Substitutions in a minibinder against succinate dehydrogenase assembly factor 1

The target is mitochondrial succinate dehydrogenase assembly factor 1 from Trichosporonaceae: MARTGLQKEVIELYRRGVRNAMSKAPDQREAFLIHLRYTFRHPPLTPRDFTAIEHQIRRFRRTLEMLSEPSTQRIGLSDDMRYWWANEVERAHARAAIAEMKKAKAAKEASSEV

The starting design is a 92-residue minibinder: DYDISISIEEYKDEDGEEIDLTVNVDGKDIDFWIFINEEGDFVEVFIAYEDDEEELYIIYFLIPKSEIDEFLDALMEAAKDPEAFKIFIESQ

This is the structural model for those sequences.
Amino acid sequence: MARTGLQKEVIELYRRGVRNAMSKAPDQREAFLIHLRYTFRHPPLTPRDFTAIEHQIRRFRRTLEMLSEPSTQRIGLSDDMRYWWANEVERAHARAAIAEMKKAKAAKEASSEV
Amino acid sequence: DYDISISIEEYKDEDGEEIDLTVNVDGKDIDFWIFINEEGDFVEVFIAYEDDEEELYIIYFLIPKSEIDEFLDALMEAAKDPEAFKIFIESQ
Repeated sequence: MARTGLQKEVIELYRRGVRNAMSKAPDQREAFLIHLRYTFRHPPLTPRDFTAIEHQIRRFRRTLEMLSEPSTQRIGLSDDMRYWWANEVERAHARAAIAEMKKAKAAKEASSEV
Repeated sequence: DYDISISIEEYKDEDGEEIDLTVNVDGKDIDFWIFINEEGDFVEVFIAYEDDEEELYIIYFLIPKSEIDEFLDALMEAAKDPEAFKIFIESQ
């Protein structure tokens, strides 16, 4: 099996997607990034199903080629994509809030020992 | 206990920074791609690896910039031990 090759191919393809998105005009970059993130992760991959993974990679590559055409400078986001990304950001903020609470608790406990 | 090597490549421009990091443990790569958007508050961490049972994992984290150093330190330490890495990923 070309498992190592598939692993590196996934990384390279996603990297190419990000580079393409960042090449767009400033007012369009976020839309292309959200589209990239959503498209790559939907449907979710099953770790044991290499055929499904390869199919999704081929589909993603074709999508990226289309988005990389010089004429493709704007993209629309579905409500599903916008909602999904909003939830991802919210989860990241929640994780940060928990981390800050842990830091504050540890600092309070350290100072109370003095 | 394990034969470990680490490879890092960095690229930075006015839009952000990319870090291509690979941790090799006994000949198996765990690949990380990290993107720090200059204008955003978040860092993207993209991970790809295969376990000993030949399952391919593709994992994505969105990490606040204030947390990224601690997150990557923990992630890299966990990556050096396959069992610890599995536990770390499952705990996220």

The site is mostly helical. It includes the target's stretch from Leu6 to Met22, a region around Arg37, Phe40 and Arg41, a loop containing Pro47, and a helical segment from Trp85 onward. The binder meets it mainly with beta strands. All structures and binding effects here are computed, and however plausible, none has been measured.

Each candidate carries one substitution in the binder and is compared with the baseline, the best design so far.

Is glutamate 18 to lysine tolerated without loss of affinity? Glu18 forms salt bridges with the target's Arg15 and Arg19. No, predicted affinity falls sharply, and the candidate has no reliable binding pose. Reversing the charge probably turns attraction to these arginines into repulsion. The starting design remains the baseline.

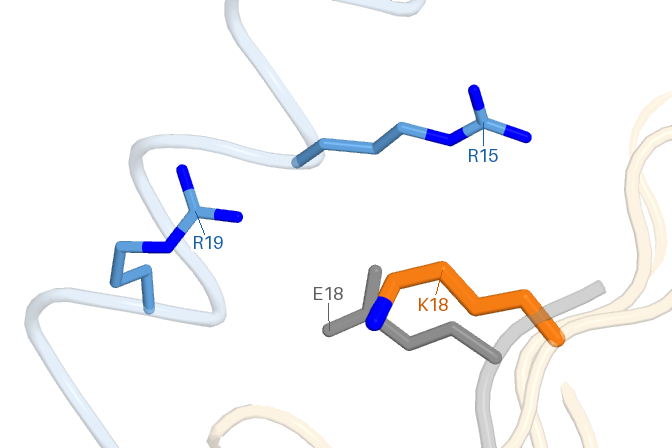
Glutamate 18 to lysine near Arg15 and Arg19, with the old side chain in gray, the new one in orange and the target's residues in blue. In every panel, a dashed line is a polar contact in that particular model; some don't hold up in repeat predictions, and the text doesn't count them.

Would aspartate 31 to threonine disrupt binding? Asp31 hydrogen-bonds to the target's Gln7, pairs with Lys8 and rests against Ile11. Yes, modelled binding weakens, so the aspartate stays. Thr31 makes no consistent contact, and the binder's nearby Asp29 also lets go of Gln7 and Lys8. A neutral side chain cannot replace the salt bridge, which may loosen this whole edge of the interface.

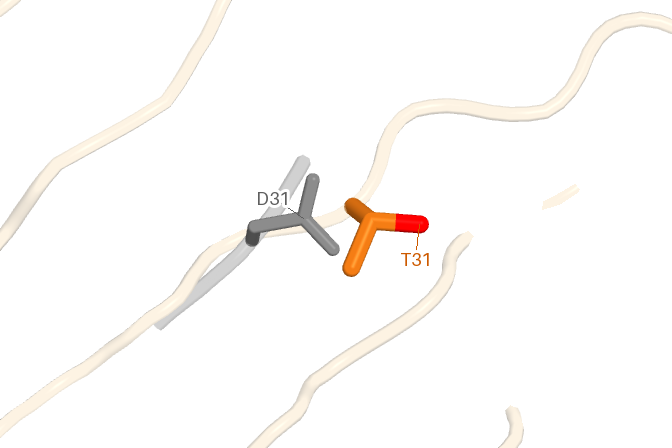
Aspartate 31 to threonine, with the old binder laid onto the new pose and no target residue close enough to draw.

What effect does glutamate 44 to phenylalanine have on affinity? Glu44 hydrogen-bonds to the target's Tyr14 and forms a salt bridge with Arg37. Predicted affinity decreases greatly, and the candidate is dropped. No dependable pose emerges. The ring can reproduce neither polar interaction, and its bulk could be a further problem.

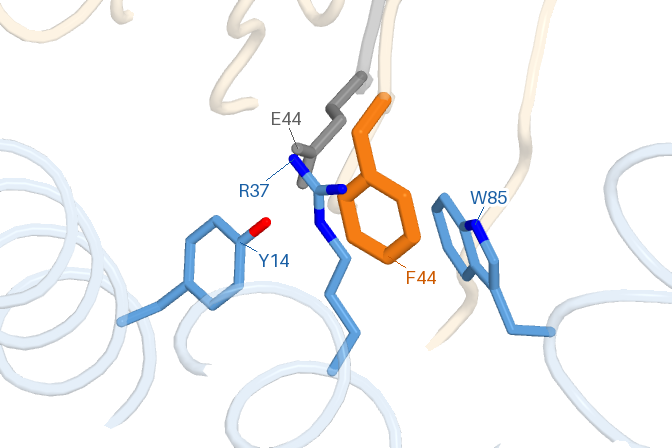
Glutamate 44 to phenylalanine, with the target's Tyr14, Arg37 and Trp85.

Does glutamate 44 to leucine improve recognition of the target? This replaces the same partner of Tyr14 and Arg37 with a smaller hydrophobic residue. No, computed recognition is far worse, again with an uncertain pose, and Glu44 stays. Since leucine is close to glutamate in size, the likelier explanation for both results is the missing carboxylate.

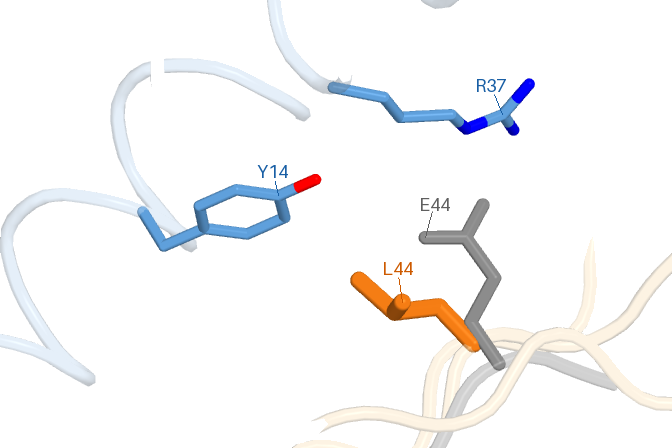
Glutamate 44 to leucine, with the target's Tyr14 and Arg37.

Is binding impaired by alanine 48 to methionine? Ala48 lies against the target's Ile11, and its backbone hydrogen-bonds to Gln7. Yes, binding is predicted to suffer, and the baseline stands. The candidate cannot be placed on the target with confidence. The strand may pass too close to the helix here to accommodate a long side chain.

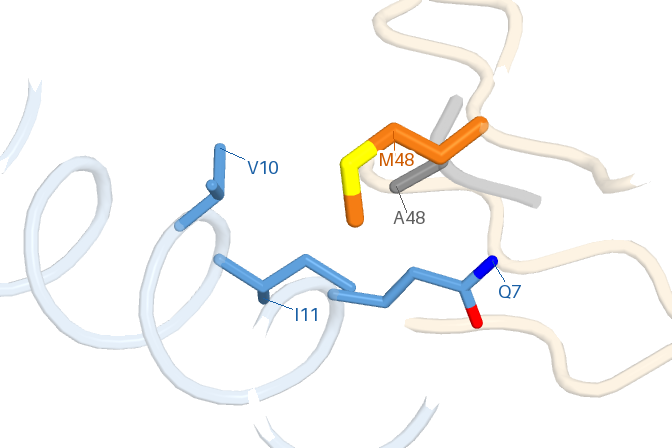
Alanine 48 to methionine, with the target's Gln7, Val10 and Ile11.

Is tyrosine 60 to histidine tolerated without loss of affinity? Tyr60 leans on the target's Arg41. Yes, and predicted affinity even improves, making this candidate the baseline. His60 hydrogen-bonds to the target's Tyr14 and Arg41, adds a backbone hydrogen bond to Arg41, and sits against Tyr14 and Phe40. The smaller ring, whose nitrogens can donate or accept hydrogen bonds, seems to suit this partly polar, partly aromatic spot. The gain comes despite some lost packing elsewhere, including that of the binder's Phe35 on the target's Met22.

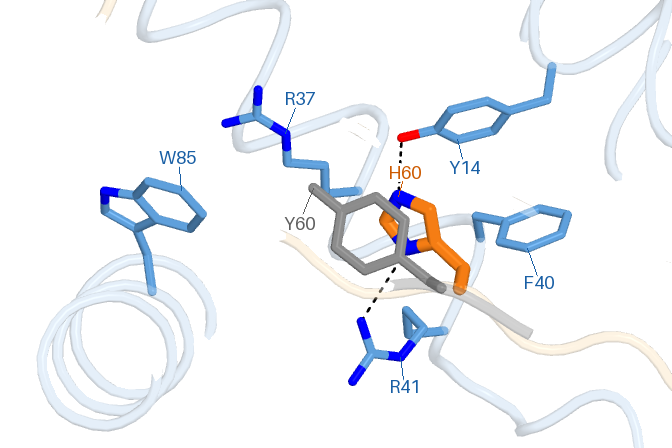
Tyrosine 60 to histidine, with the target's Tyr14, Arg37, Phe40, Arg41 and Trp85.

Would phenylalanine 32 to tyrosine disrupt binding? Phe32 has no lasting contact with the target. Yes, modelled binding is severely disrupted, leaving no trustworthy pose, and Phe32 is kept. Interface contacts do not explain this. Side chains alternate sides along a strand, so with Asp31 and Trp33 facing the target, this one may point into the binder's core, where a hydroxyl could be costly.

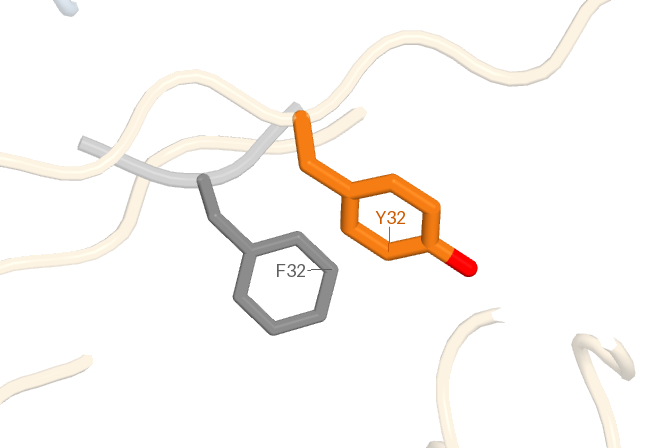
Phenylalanine 32 to tyrosine, with the candidate laid onto the earlier design's pose and no target residue close enough to draw.

How does alanine 48 to glycine affect affinity? In the current baseline, Ala48 touches the target's Gln7 and Ile11 and keeps its backbone hydrogen bond to Gln7. Predicted affinity increases, and glycine joins His60 in the baseline. Gly48 only grazes those residues, but the binder's Asp31 now packs against Gln7 and Lys8, and its Ile58 reaches Gln7. Removing the methyl group may let the sheet settle more comfortably on the helix, consistent with the methionine result.

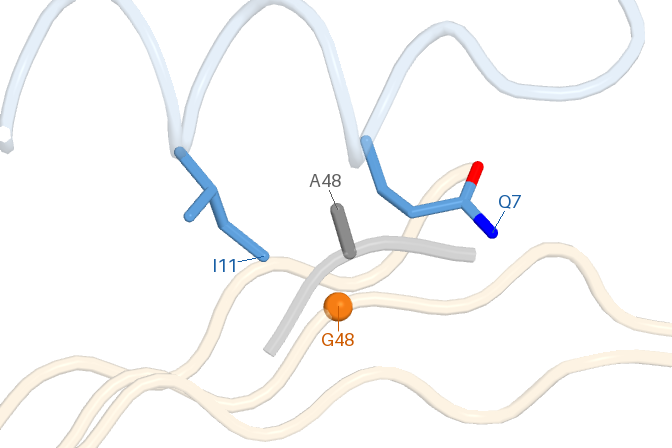
Alanine 48 to glycine, with the target's Gln7 and Ile11.

Does leucine 56 to isoleucine improve recognition? Leu56 nestles among the target's Leu6, Gln7, Phe50 and Ile53 and shares a backbone hydrogen bond with Pro47. Yes, computed recognition improves, and the substitution is carried forward. Ile56 gives up Leu6 but keeps Gln7, Phe50 and Ile53, while the backbone bond moves to Arg48. Isoleucine branches close to the backbone and favors strands, so it may steady the binder where it meets this target loop.

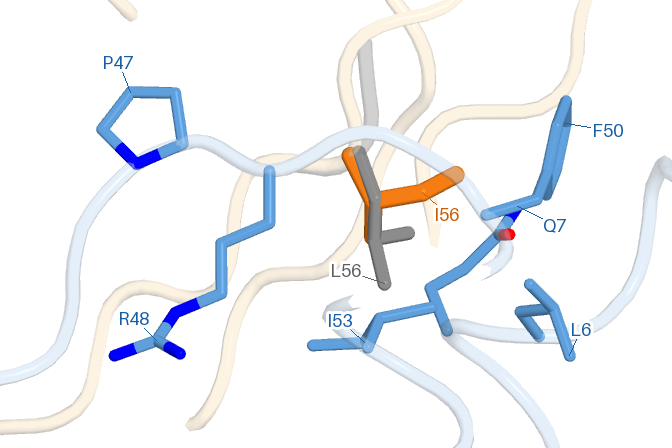
Leucine 56 to isoleucine, with the target's Leu6, Gln7, Pro47, Arg48, Phe50 and Ile53.

Is binding impaired by phenylalanine 42 to isoleucine? Phe42 covers the target's Trp85, Val89 and Ala92. No, predicted binding is about the same, and without a clear gain the baseline keeps Phe42. Ile42 loses Ala92 but still touches Trp85 and Val89, while contacts around Arg19, Met22 and Arg29 rearrange. This patch appears to accept hydrophobic cover without needing an aromatic ring.

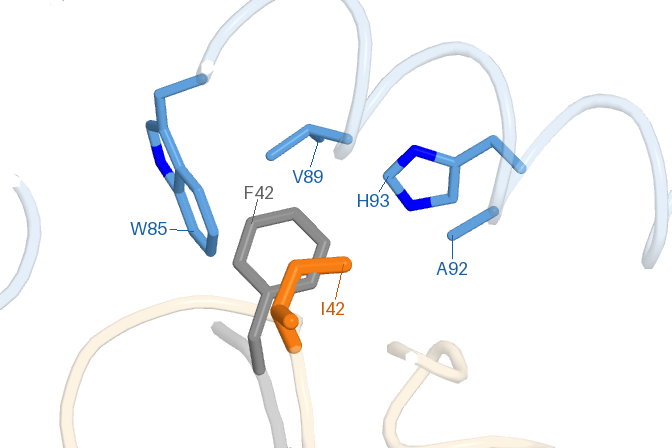
Phenylalanine 42 to isoleucine, with the target's Trp85, Val89, Ala92 and His93.

Is isoleucine 58 to phenylalanine tolerated without loss of affinity? Ile58 fits against the target's Gln7, Val10, Phe40 and Leu45. No, affinity is expected to drop, and isoleucine stays. Phe58 keeps the other partners but loses Phe40, and new backbone hydrogen bonds from the binder's Asp29 and Gly48 to Gln7 do not rescue it. The flat, larger ring probably matches this hollow less well than a compact branched chain.

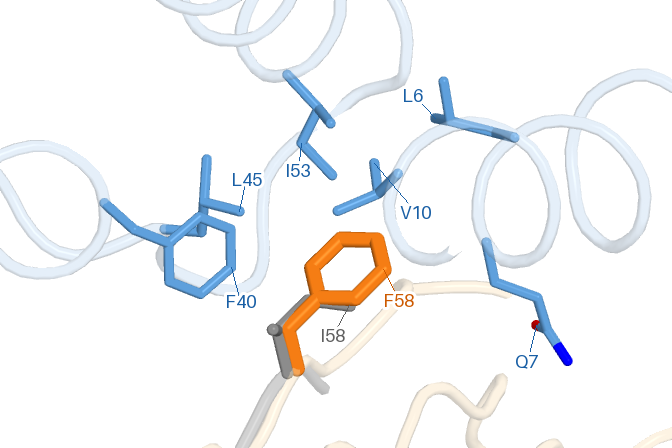
Isoleucine 58 to phenylalanine, with the target's Leu6, Gln7, Val10, Phe40, Leu45 and Ile53.

Would isoleucine 63 to leucine disrupt binding? Ile63 only brushes the target's Ala92 and Arg95. Yes, modelled binding weakens, and the baseline is unchanged. Leu63 still skims Arg95, while farther away the binder's Phe35 leaves the target's Arg19 and its Glu39 leaves Met22. The local contacts offer little explanation, though altered packing within the binder is possible.

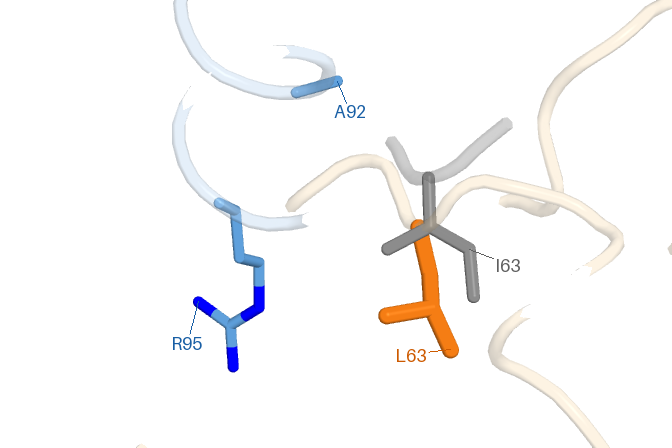
Isoleucine 63 to leucine, with the target's Ala92 and Arg95.

What does tryptophan 33 to proline do to affinity? Trp33 spreads across the target's Ile11, Tyr14, Arg15 and Val18. Predicted affinity decreases steeply, so Trp33 is retained. The binder shifts on the target, and Pro33 touches only Lys8 and Ile11. Proline removes a broad packing surface and also lacks the backbone NH used in strand pairing. Either could contribute, and this candidate cannot separate them.

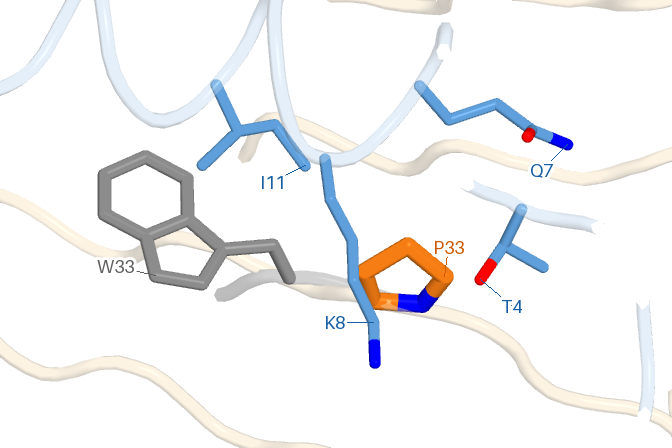
Tryptophan 33 to proline, with the old binder laid onto the new pose and the target's Thr4, Gln7, Lys8 and Ile11 drawn.

Does glutamate 18 to aspartate improve recognition? Glu18 now lies along the target's Arg15 and forms salt bridges with it and Arg19. No, computed recognition worsens, though less than it did with lysine, and glutamate stays. Asp18 holds Arg19 but loses Arg15. Taken together, the results suggest that this position needs both a negative charge and enough length to reach Arg15.

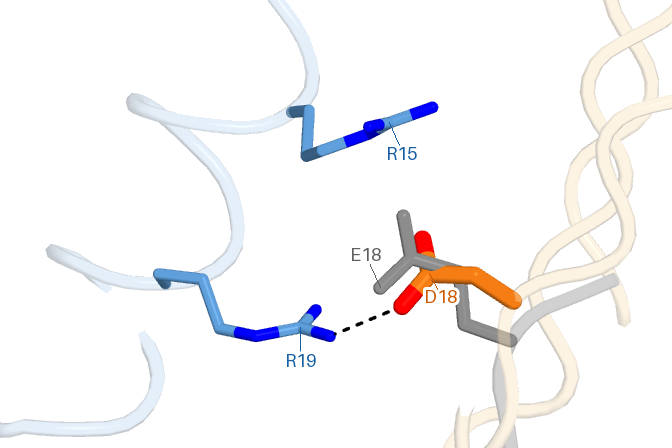
Glutamate 18 to aspartate, with the target's Arg15 and Arg19.

Is binding impaired by glycine 48 to glutamine? Gly48 makes only glancing contact with the target's Gln7 and Ile11. Yes, predicted binding is heavily impaired, and glycine is kept. Gln48 packs against both residues and hydrogen-bonds to the backbone of Gln7, but the binder's Asp29 and Asp31 lose their salt bridges with Lys8. As with methionine, bulk seems to be the problem: a side chain can gain contacts of its own while displacing its neighbors.

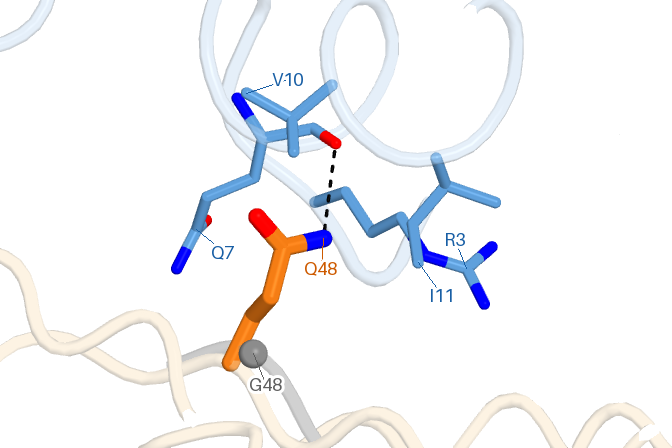
Glycine 48 to glutamine, with the target's Arg3, Gln7, Val10 and Ile11.

Is isoleucine 56 to tryptophan tolerated without loss of affinity? Ile56 contacts the target's Gln7, Phe50 and Ile53 and pairs its backbone with that of Arg48. No, predicted affinity falls a long way, and the candidate is set aside. Trp56 touches Arg3, Leu6, Gln7 and Ile53 but loses Phe50 and the backbone bond. The binder's Glu18 and Asp29 also lose salt bridges, to Arg19 and Lys8 respectively. The indole is probably too large for a space that accommodates leucine or isoleucine.

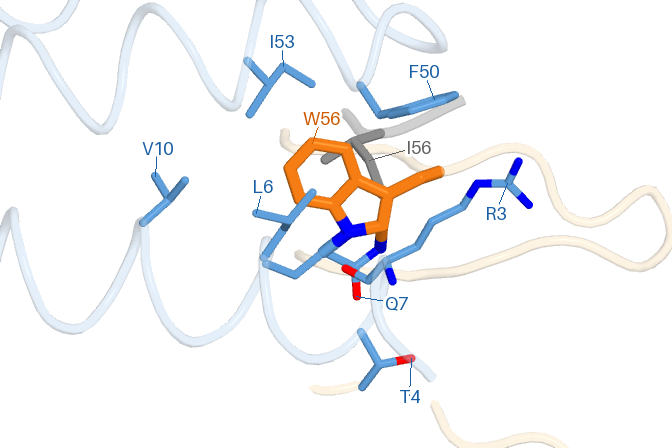
Isoleucine 56 to tryptophan, with the target's Arg3, Thr4, Leu6, Gln7, Val10, Phe50 and Ile53.

The best design overall combines tyrosine 60 to histidine, alanine 48 to glycine and leucine 56 to isoleucine. It is predicted to bind far better than the starting design, with a confidently modelled interface.

Its sequence is: DYDISISIEEYKDEDGEEIDLTVNVDGKDIDFWIFINEEGDFVEVFIGYEDDEEEIYIIHFLIPKSEIDEFLDALMEAAKDPEAFKIFIESQ

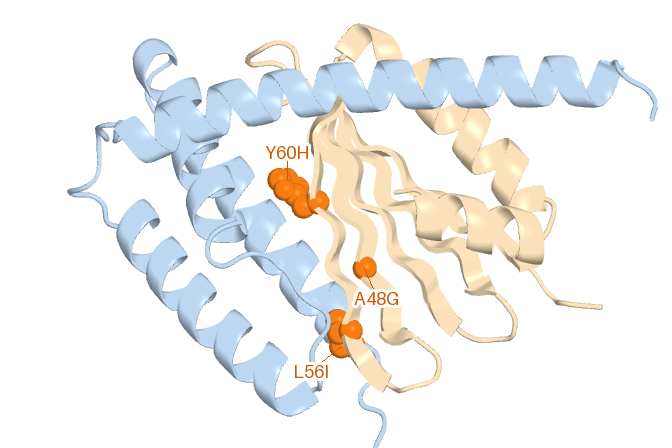
The final complex, with the target in pale blue, the binder in pale orange and the side chains that differ from the start as orange spheres.

What does this target want from a binder? The predictions favor acidic side chains facing its basic residues: Glu18 with the reach for the target's Arg15 and Arg19, Asp31 beside Lys8, and Glu44 serving Tyr14 and Arg37. They also favor a small, hydrogen-bonding ring, His60, next to the target's Tyr14, Phe40 and Arg41.

For packing, the predictions favor the binder's broad Trp33 across the target helix, compact isoleucines at 56 and 58, and glycine at 48, opposite the target's Gln7 and Ile11. The binder's Phe46 also lies on the target's Val10, Ile11, Tyr14 and Phe40, though it is never varied. Position 42 accepts either phenylalanine or isoleucine over the target's Trp85 and Val89.

The predictions argue against reversing or shortening the acid at binder position 18, removing the charge at 31 or 44, adding bulk at 48, 56 or 58, and putting proline at 33. They also favor keeping Phe32 and Ile63, where even conservative substitutions lower modelled affinity despite little or no contact with the target.